The target is acylphosphatase, a small enzyme that hydrolyses acyl phosphates. The site is a stretch of helix and the loops around it, and the binder is a nanobody of 119 residues.

Target sequence: MPRLHLRIRGHVQGVFFRVSAVEQALDLRLTGWVRNRNDGSIEIVAEGPEDSLAALRAWCEHGPPGADVQGIEESEDAPTGKFEDFTVRSNV

Starting nanobody: QVQLQESGGGLVQAGGSLRLSCAASGYTLSTYTIGWYRQAPGKEREFVAAIDTGGKTSYADSVKGRFTISRDNAKNTVYLQMNSLKPEDTAVYYCAAALIRGGRARMYWGQGTQVTVSS

The two are predicted to dock like this:
């Protein structure tokens, strides 16, 4: 299963980014998670079809209203497990 | 079912002030991130301000220094104090609440309250 791992920088916390990301991912039938990081960034891991992952990636370039996305860092991840839902994880 | 009710909108002269309120039935607002969005005719809905469960606030650049979001847990109400109002602030203002619980996230919206700022 294809996997996407993003770190999103900018004014992205405190603007409903996490809840909006969950809604986008579920609409795209993706699984994984989103969290805030202590450095002010948002981290997303998503698994699913490549077309759906590309759509999520494109949405993240702008985020929800009020977000100011200034950069996205994409990582290659080894598969670490399957997810059954798309959730919010605890901040780190 | 969470229901959000905005109040405090109306017509005001430029330079004036209004205070919007957002109250909830069914749930305690202190467990939510609460925010305000606005939408002018023919424009996309835009973020105005938010206050998280820890009390941290965020503002759109266009309202910083003029608008203040606050939470009164005793009254289960979130306020948006809007000072130095401009005609550009004319919009329907929506209260929004985000609950994150058990890894799940859900967003709730009010019906909106009209703010009109005349020059």
């Amino acid at each position: 299963m294809p996997r996407l791992h993003l770190r999103i920088r900018g004014h992205v916390q405190g603007v409903f980014f996490r809840v909006s990301a969950v809604e986008q991912a579920l609409d795209l039938r993706l699984t994984g998670w989103v969290r805030n990081r202590n450095d002010g960034s948002i981290e997303i891991v998503a698994e699913g079809p490549e077309d759906s992952l590309a759509a999520l990636r494109a949405w993240c370039e702008h985020g929800p209203p009020g977000a100011d996305v200034q950069g996205i860092e994409e990582s290659e991840d080894a598969p670490t497990g399957k997810f059954e839902d798309f959730t919010v994880r605890s901040n780190v | 079912q969470v229901q959000l009710q905005e109040s405090g909108g109306g017509l005001v002269q430029a330079g004036g002030s209004l205070r919007l309120s957002c109250a909830a039935s069914g749930y305690t607002l202190s467990t939510y991130t609460i925010g305000w969005y606005r939408q002018a005719p023919g424009k996309e809905r835009e973020f105005v301000a938010a206050i998280d469960t820890g009390g941290k606030t965020s503002y759109a650049d266009s309202v910083k220094g003029r608008f203040t979001i606050s939470r009164d847990n005793a009254k289960n109400t979130v306020y948006l104090q809007m000072n130095s109002l401009k005609p550009e602030d004319t919009a329907v203002y929506y209260c929004a609440a985000a609950l994150i619980r058990g890894g799940r996230a859900r967003m709730y919206w009010g019906q909106g309250t009209q703010v009109t700022v005349s020059s």

All structures and binding outcomes here are computed, not measured. Residues are numbered sequentially along each chain, without an antibody numbering scheme.

At the start, nanobody residues T33, Y37, A50, A98 and M107 surround target F16, while framework F47 rests against target V15, P65 and G66. The third binding loop, CDR3, extends across the target helix to V88.

## A105M in CDR3

Is the effect of A105M on affinity enhancing, neutral or detrimental? Detrimental, by prediction. The alanine sits against target V19 and V22. Methionine keeps V19 but trades V22 for R18 and V88. Meanwhile, binder I100 loses its contact with V88, and binder G103 loses its backbone hydrogen bond to the same residue. The longer side chain probably displaces its own loop.

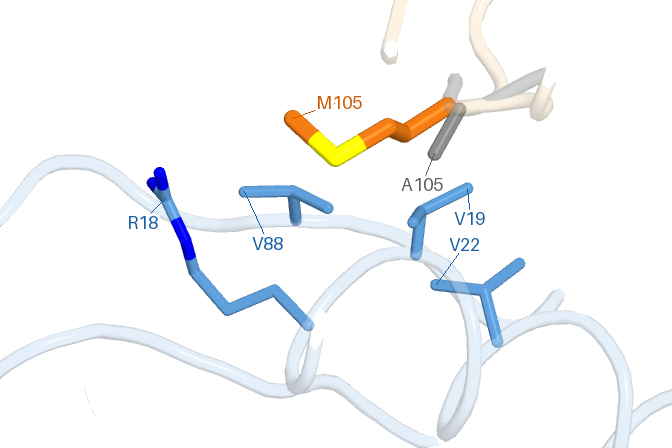
A105M is shown with the old side chain in gray, the new one in orange, and target R18, V19, V22 and V88 in blue. Only one of the repeated predictions is pictured each time, with dashes for its possible hydrogen bonds; a bond that most other predictions lack is treated as absent in the text.

## G35Y, A50K and G103V

Is the mutant combining G35Y, A50K and G103V predicted to bind more strongly? No, it appears to bind far more weakly, and no reliable pose emerges. Originally, G35 in CDR1 grazes target F16, A50 in CDR2 lies against it, and G103 bonds to target V88. Crowding near F16 is plausible, but no single mutation can be blamed.

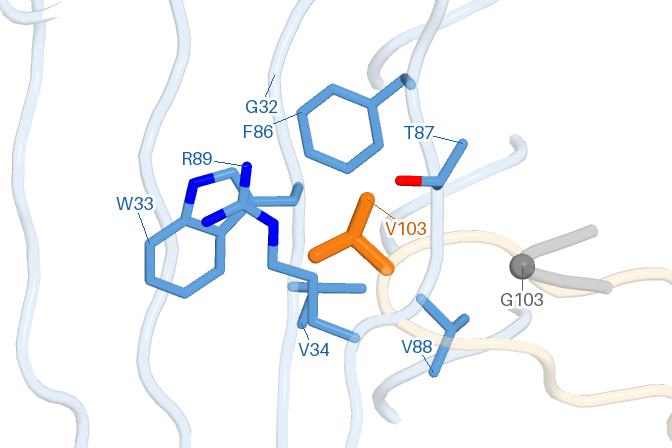
G103V is laid onto the earlier design's pose, near target W33, T87 and V88.

## G35V in CDR1

Could G35V give the binder a tighter hold? No, the modelled hold is looser. Valine meets target F16 where glycine hardly reaches it, and binder A96 also gains contact with the ring. These added contacts do not explain the loss, though a branched side chain may strain a snug space.

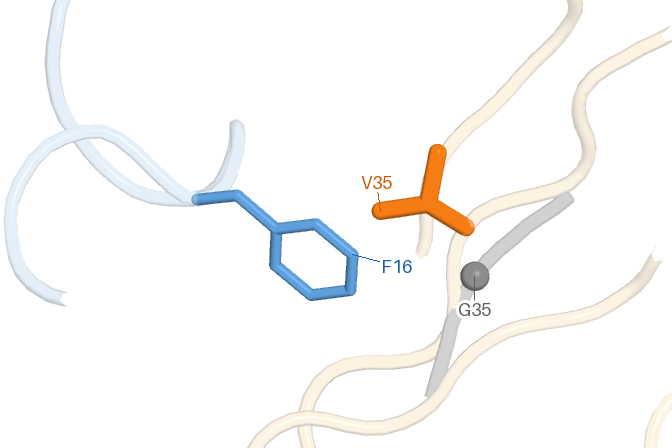
G35V is shown beside target F16.

## M107R in CDR3

Is M107R expected to enhance or reduce affinity? It is expected to enhance it, and this mutant becomes the best design so far. Methionine lies against target F16 and V19. Arginine gives up F16, keeps V19, and adds a hydrogen bond to S20 and a salt bridge with E23. Binder S58 also gains a hydrogen bond to the backbone of target G14. Arginine seems to suit the helix because its hydrocarbon stem covers the valine while its charged tip reaches the polar residues beyond.

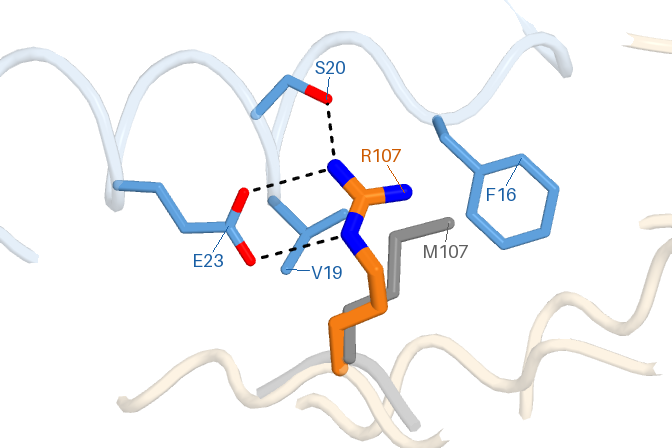
M107R is shown with target F16, V19, S20 and E23.

## G103I in CDR3

Does G103I make this a better or a worse binder? A worse one, as computed. Isoleucine preserves the backbone bond to target V88 and adds contact with T87. Elsewhere, binder F47 leaves target F16, binder A105 leaves target V22, and binder S58 switches its hydrogen bond from target G14 to H11. Fitting a side chain here may shift the whole interface.

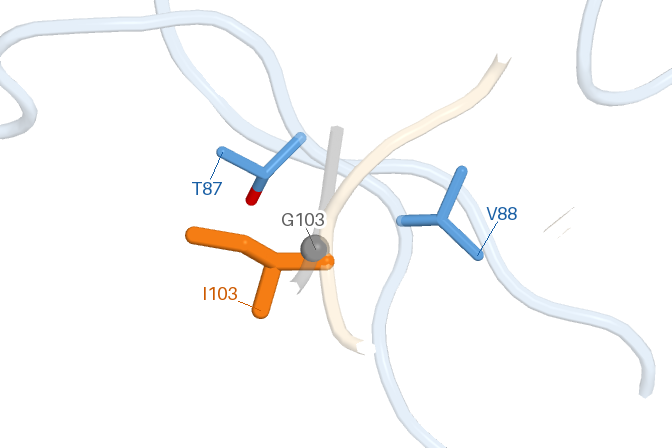
G103I is shown with target T87 and V88.

## A98W in CDR3

How should the effect of A98W on affinity be classed? As strongly detrimental in the prediction, with no dependable pose. Alanine fits against target F16 and V19, in a space probably much too small for tryptophan's double ring.

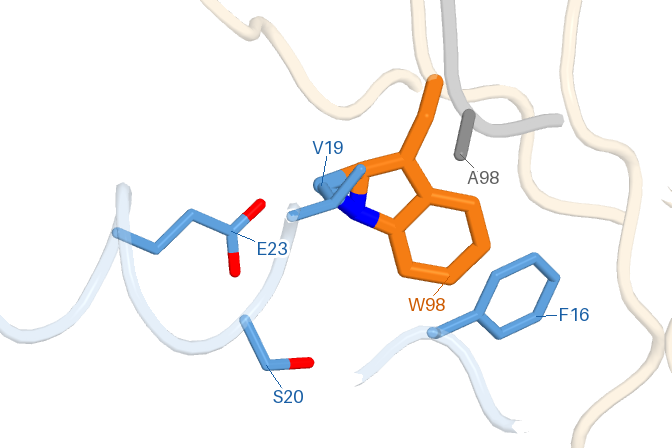
A98W is shown with target F16, V19, S20 and E23.

## A98Y in CDR3

Is the A98Y mutant predicted to bind more strongly? No, it appears to bind far more weakly. Again, alanine's close fit with target F16 and V19 gives way to an uncertain pose. Two aromatic replacements with the same result suggest a size limit at this position.

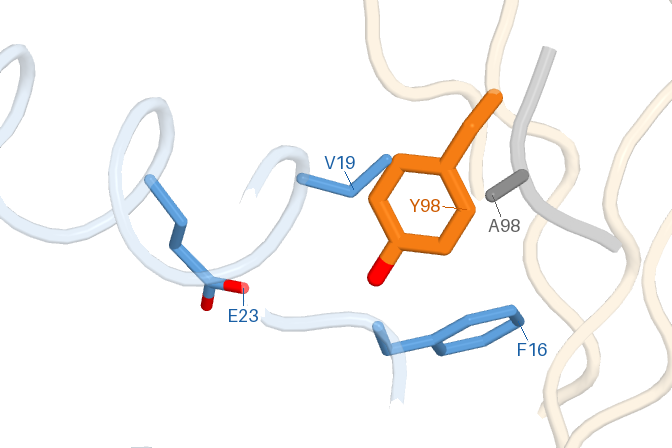
A98Y is shown with target F16, V19 and E23.

## Y32F in CDR1

Could Y32F tighten the hold on the target? Yes, the predicted hold is tighter, and Y32F joins M107R in the best design so far. The mutation removes a hydroxyl group from the ring. Neither residue touches the target consistently, so the contacts offer no explanation for the gain.

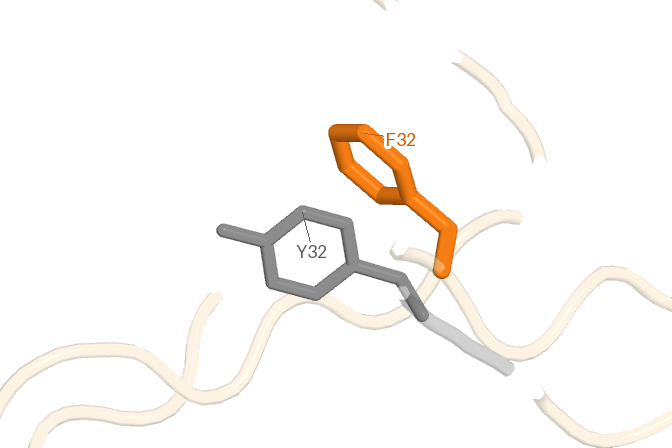
Y32F is shown with no target residue close enough to draw.

## R107M in CDR3

Is R107M expected to raise or lower affinity? It is expected to lower it. Restoring methionine recovers contact with target F16 and keeps V19, but sacrifices the bonds to S20 and E23. Binder Y37 gains contact with target P65, while binder I100 loses target R18. The reversal supports the idea that arginine's polar contacts outweigh methionine's extra packing.

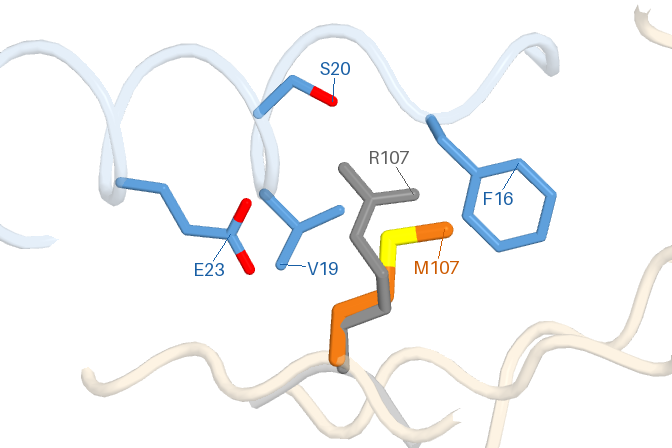
R107M is shown with target F16, V19, S20 and E23.

## I100W in CDR3

Would you judge the I100W mutant a better or a worse binder? It is predicted to be much worse. Tryptophan touches target R18 and V88, just as isoleucine does, so the contacts leave the drop unexplained. A broad, rigid ring may fit between them less comfortably than a compact aliphatic group.

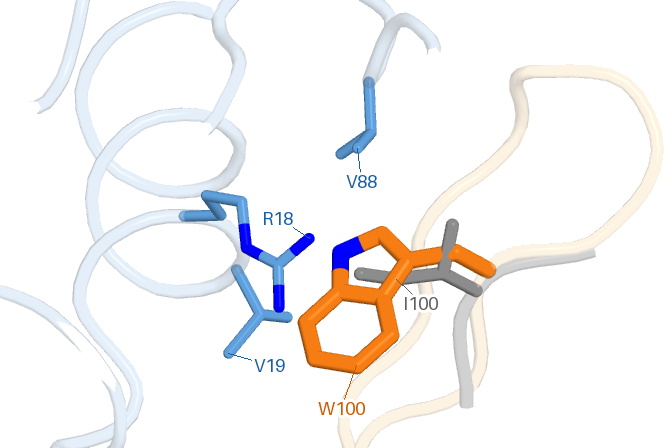
I100W is shown with target R18, V19 and V88.

## S58L, A98F and I100Y

Are S58L, A98F and I100Y together enhancing, neutral or detrimental? Severely detrimental to computed affinity, leaving no trustworthy pose. Leucine's side chain cannot make serine's hydrogen bond to target G14. Aromatic rings also replace the alanine beside target F16 and V19 and the isoleucine beside target R18 and V88. Earlier mutants make both rings suspect, but their effects cannot be separated here.

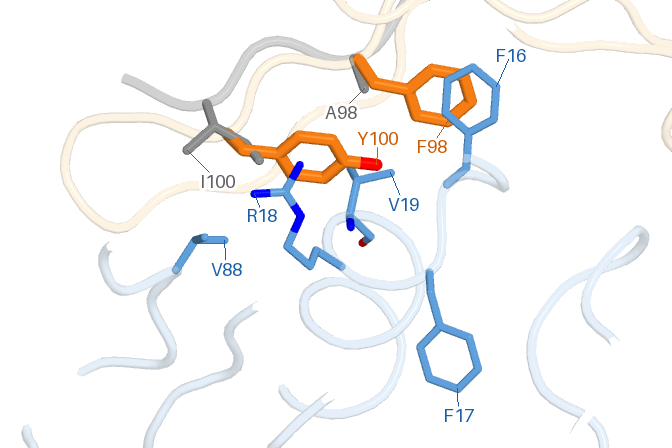
I100Y and A98F are laid onto the earlier design's pose, near target F16, R18, V19 and V88.

## R107N in CDR3

Is the R107N mutant predicted to bind more strongly? No, it appears much weaker. Asparagine still touches target V19 but loses the bonds to S20 and E23. Polarity alone seems insufficient, since this short, neutral side chain offers neither arginine's reach and charge nor methionine's packing against target F16.

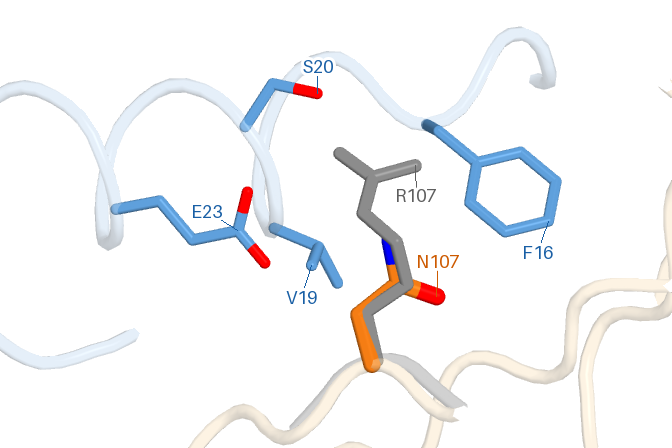
R107N is shown with target F16, V19, S20 and E23.

## S58T, R104K and R107Y

Could S58T, R104K and R107Y give a tighter hold? No, the modelled hold is far looser, and the binder's placement is uncertain. Beforehand, binder S58 bonds to target G14, and R104 in CDR3 only brushes target D85. Both receive conservative replacements, whereas tyrosine at 107 cannot form the salt bridge with target E23. That loss is a likely contributor, though this mutant does not isolate it.

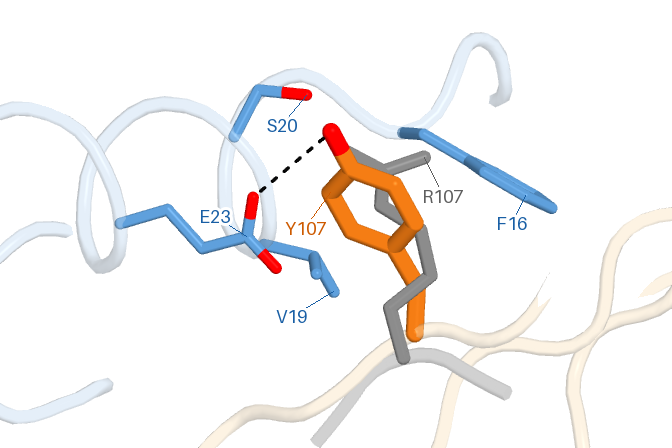
R107Y is shown with target F16, V19, S20 and E23.

## R106K in CDR3

Is R106K expected to enhance or reduce affinity? It is expected to do neither, and the best design so far keeps arginine. Both side chains are positively charged and only skim target V19, so the exchange probably alters little at the interface.

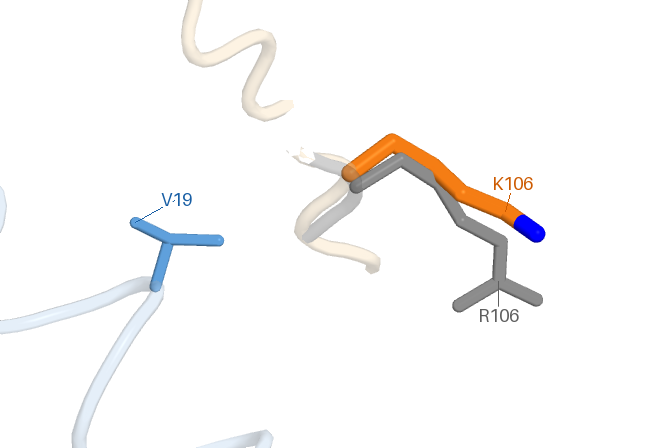
R106K is shown beside target V19.

## L29I, I34V and S58N

Do L29I, I34V and S58N make a better or a worse binder? A better one by prediction, and all three are carried forward. In CDR2, asparagine keeps serine's hydrogen bond to the backbone of target G14, adds another to H11, and rests against V15. Binder Y37 also gains contact with target P65.

In CDR1, position 29 has no lasting target contact and position 34 only grazes target F16, both before and after. Asparagine's amide, able to bond with two partners, is the most visible explanation, but the other mutations may contribute.

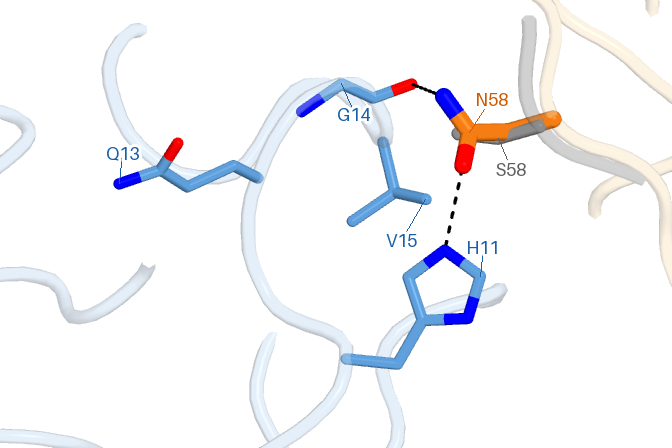
S58N is shown with target H11, Q13, G14 and V15.

## G35V, A96F and R107Y

How should the combined effect of G35V, A96F and R107Y be classed? As highly detrimental to predicted affinity, with the binder in a different pose. Binder positions 35 and 96 previously skim target F16. Now V35 meets target V19, and F96 meets target V19, E23 and L26. Binder Y107 exchanges arginine's partners for target V22, L26 and a hydrogen bond to the backbone of F86. Added bulk may close the space for F16, so the new contacts probably reflect a displaced binder.

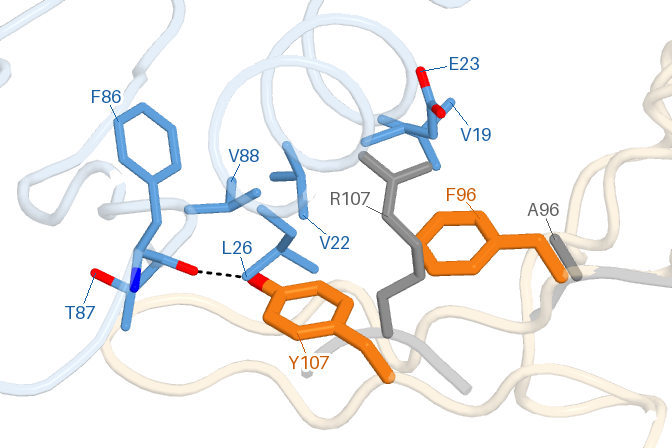
R107Y and A96F are shown with the old binder laid onto the new pose, near target V19, V22, E23, L26 and F86.

## T33W in CDR1

Is the T33W mutant predicted to bind more strongly? No, it appears to bind more weakly. Tryptophan keeps threonine's contact with target F16 and adds G14, while binder A50 and R107 gain packing against target F16 and E23, respectively. However, binder F47 loses target F16 and binder I100 loses target R18. The large ring may disturb a better arrangement than it creates.

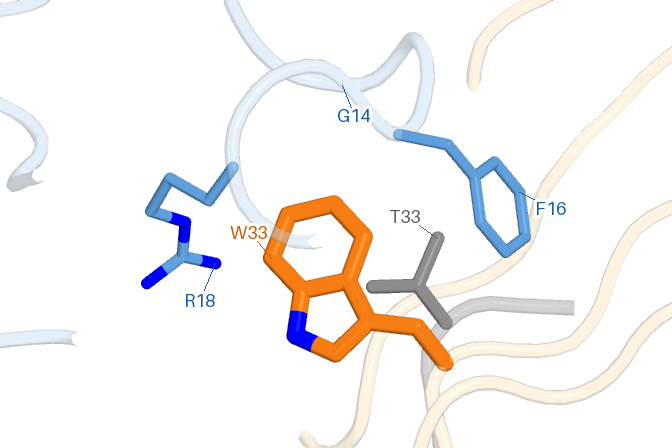
T33W is shown with target G14, F16 and R18.

## R104H in CDR3

Could R104H give the binder a tighter hold? No, the computed hold stays similar, and arginine is retained. In the best design so far, R104 forms a salt bridge with target D85, which histidine scarcely reaches. This bridge apparently contributes little, perhaps because water competes for both charges.

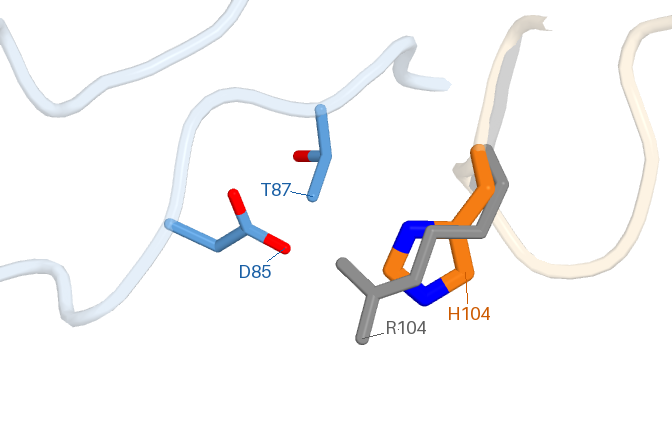
R104H is shown with target D85 and T87.

## The resulting design

Which design comes out best overall? The one carrying L29I, Y32F, I34V, S58N and M107R. It is predicted to bind far better than the starting nanobody, and its interface is modelled with confidence.

Final sequence: QVQLQESGGGLVQAGGSLRLSCAASGYTISTFTVGWYRQAPGKEREFVAAIDTGGKTNYADSVKGRFTISRDNAKNTVYLQMNSLKPEDTAVYYCAAALIRGGRARRYWGQGTQVTVSS

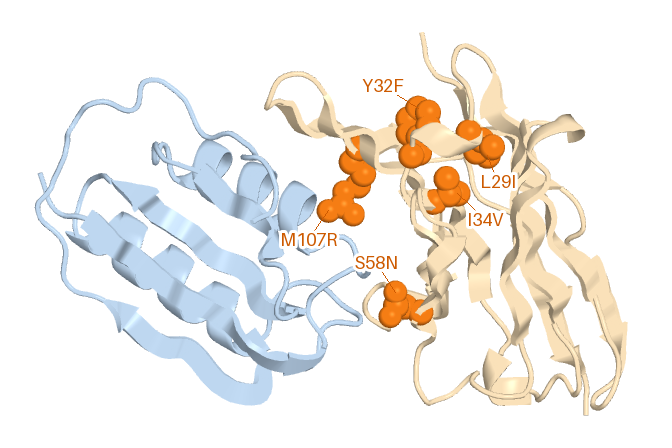
The final complex shows the target in pale blue and the binder in pale orange, with side chains that differ from the start as orange spheres.

What does this target want from a binder? The predictions favor a close enclosure for target F16, built from binder T33, the framework aromatics Y37 and F47, and a small A98. Along CDR3, they favor a compact aliphatic I100 against target R18 and V88, glycine at 103 bonding to the V88 backbone, and a small A105 against target V19 and V22.

Around this core, the best-supported polar choice is arginine at 107, long and charged enough to span target V19, S20 and E23. Asparagine at 58 links target H11 and G14, although its benefit appears only alongside L29I and I34V. Phenylalanine at 32 is favored for reasons the contacts do not reveal, while histidine at 104 and lysine at 106 are tolerated.

The predictions argue against giving up arginine at 107 and against adding bulk at 33, 35, 98, 100, 103 or 105, especially large aromatic rings at 98 and 100. On this surface, a bigger side chain can add contacts and still weaken predicted binding.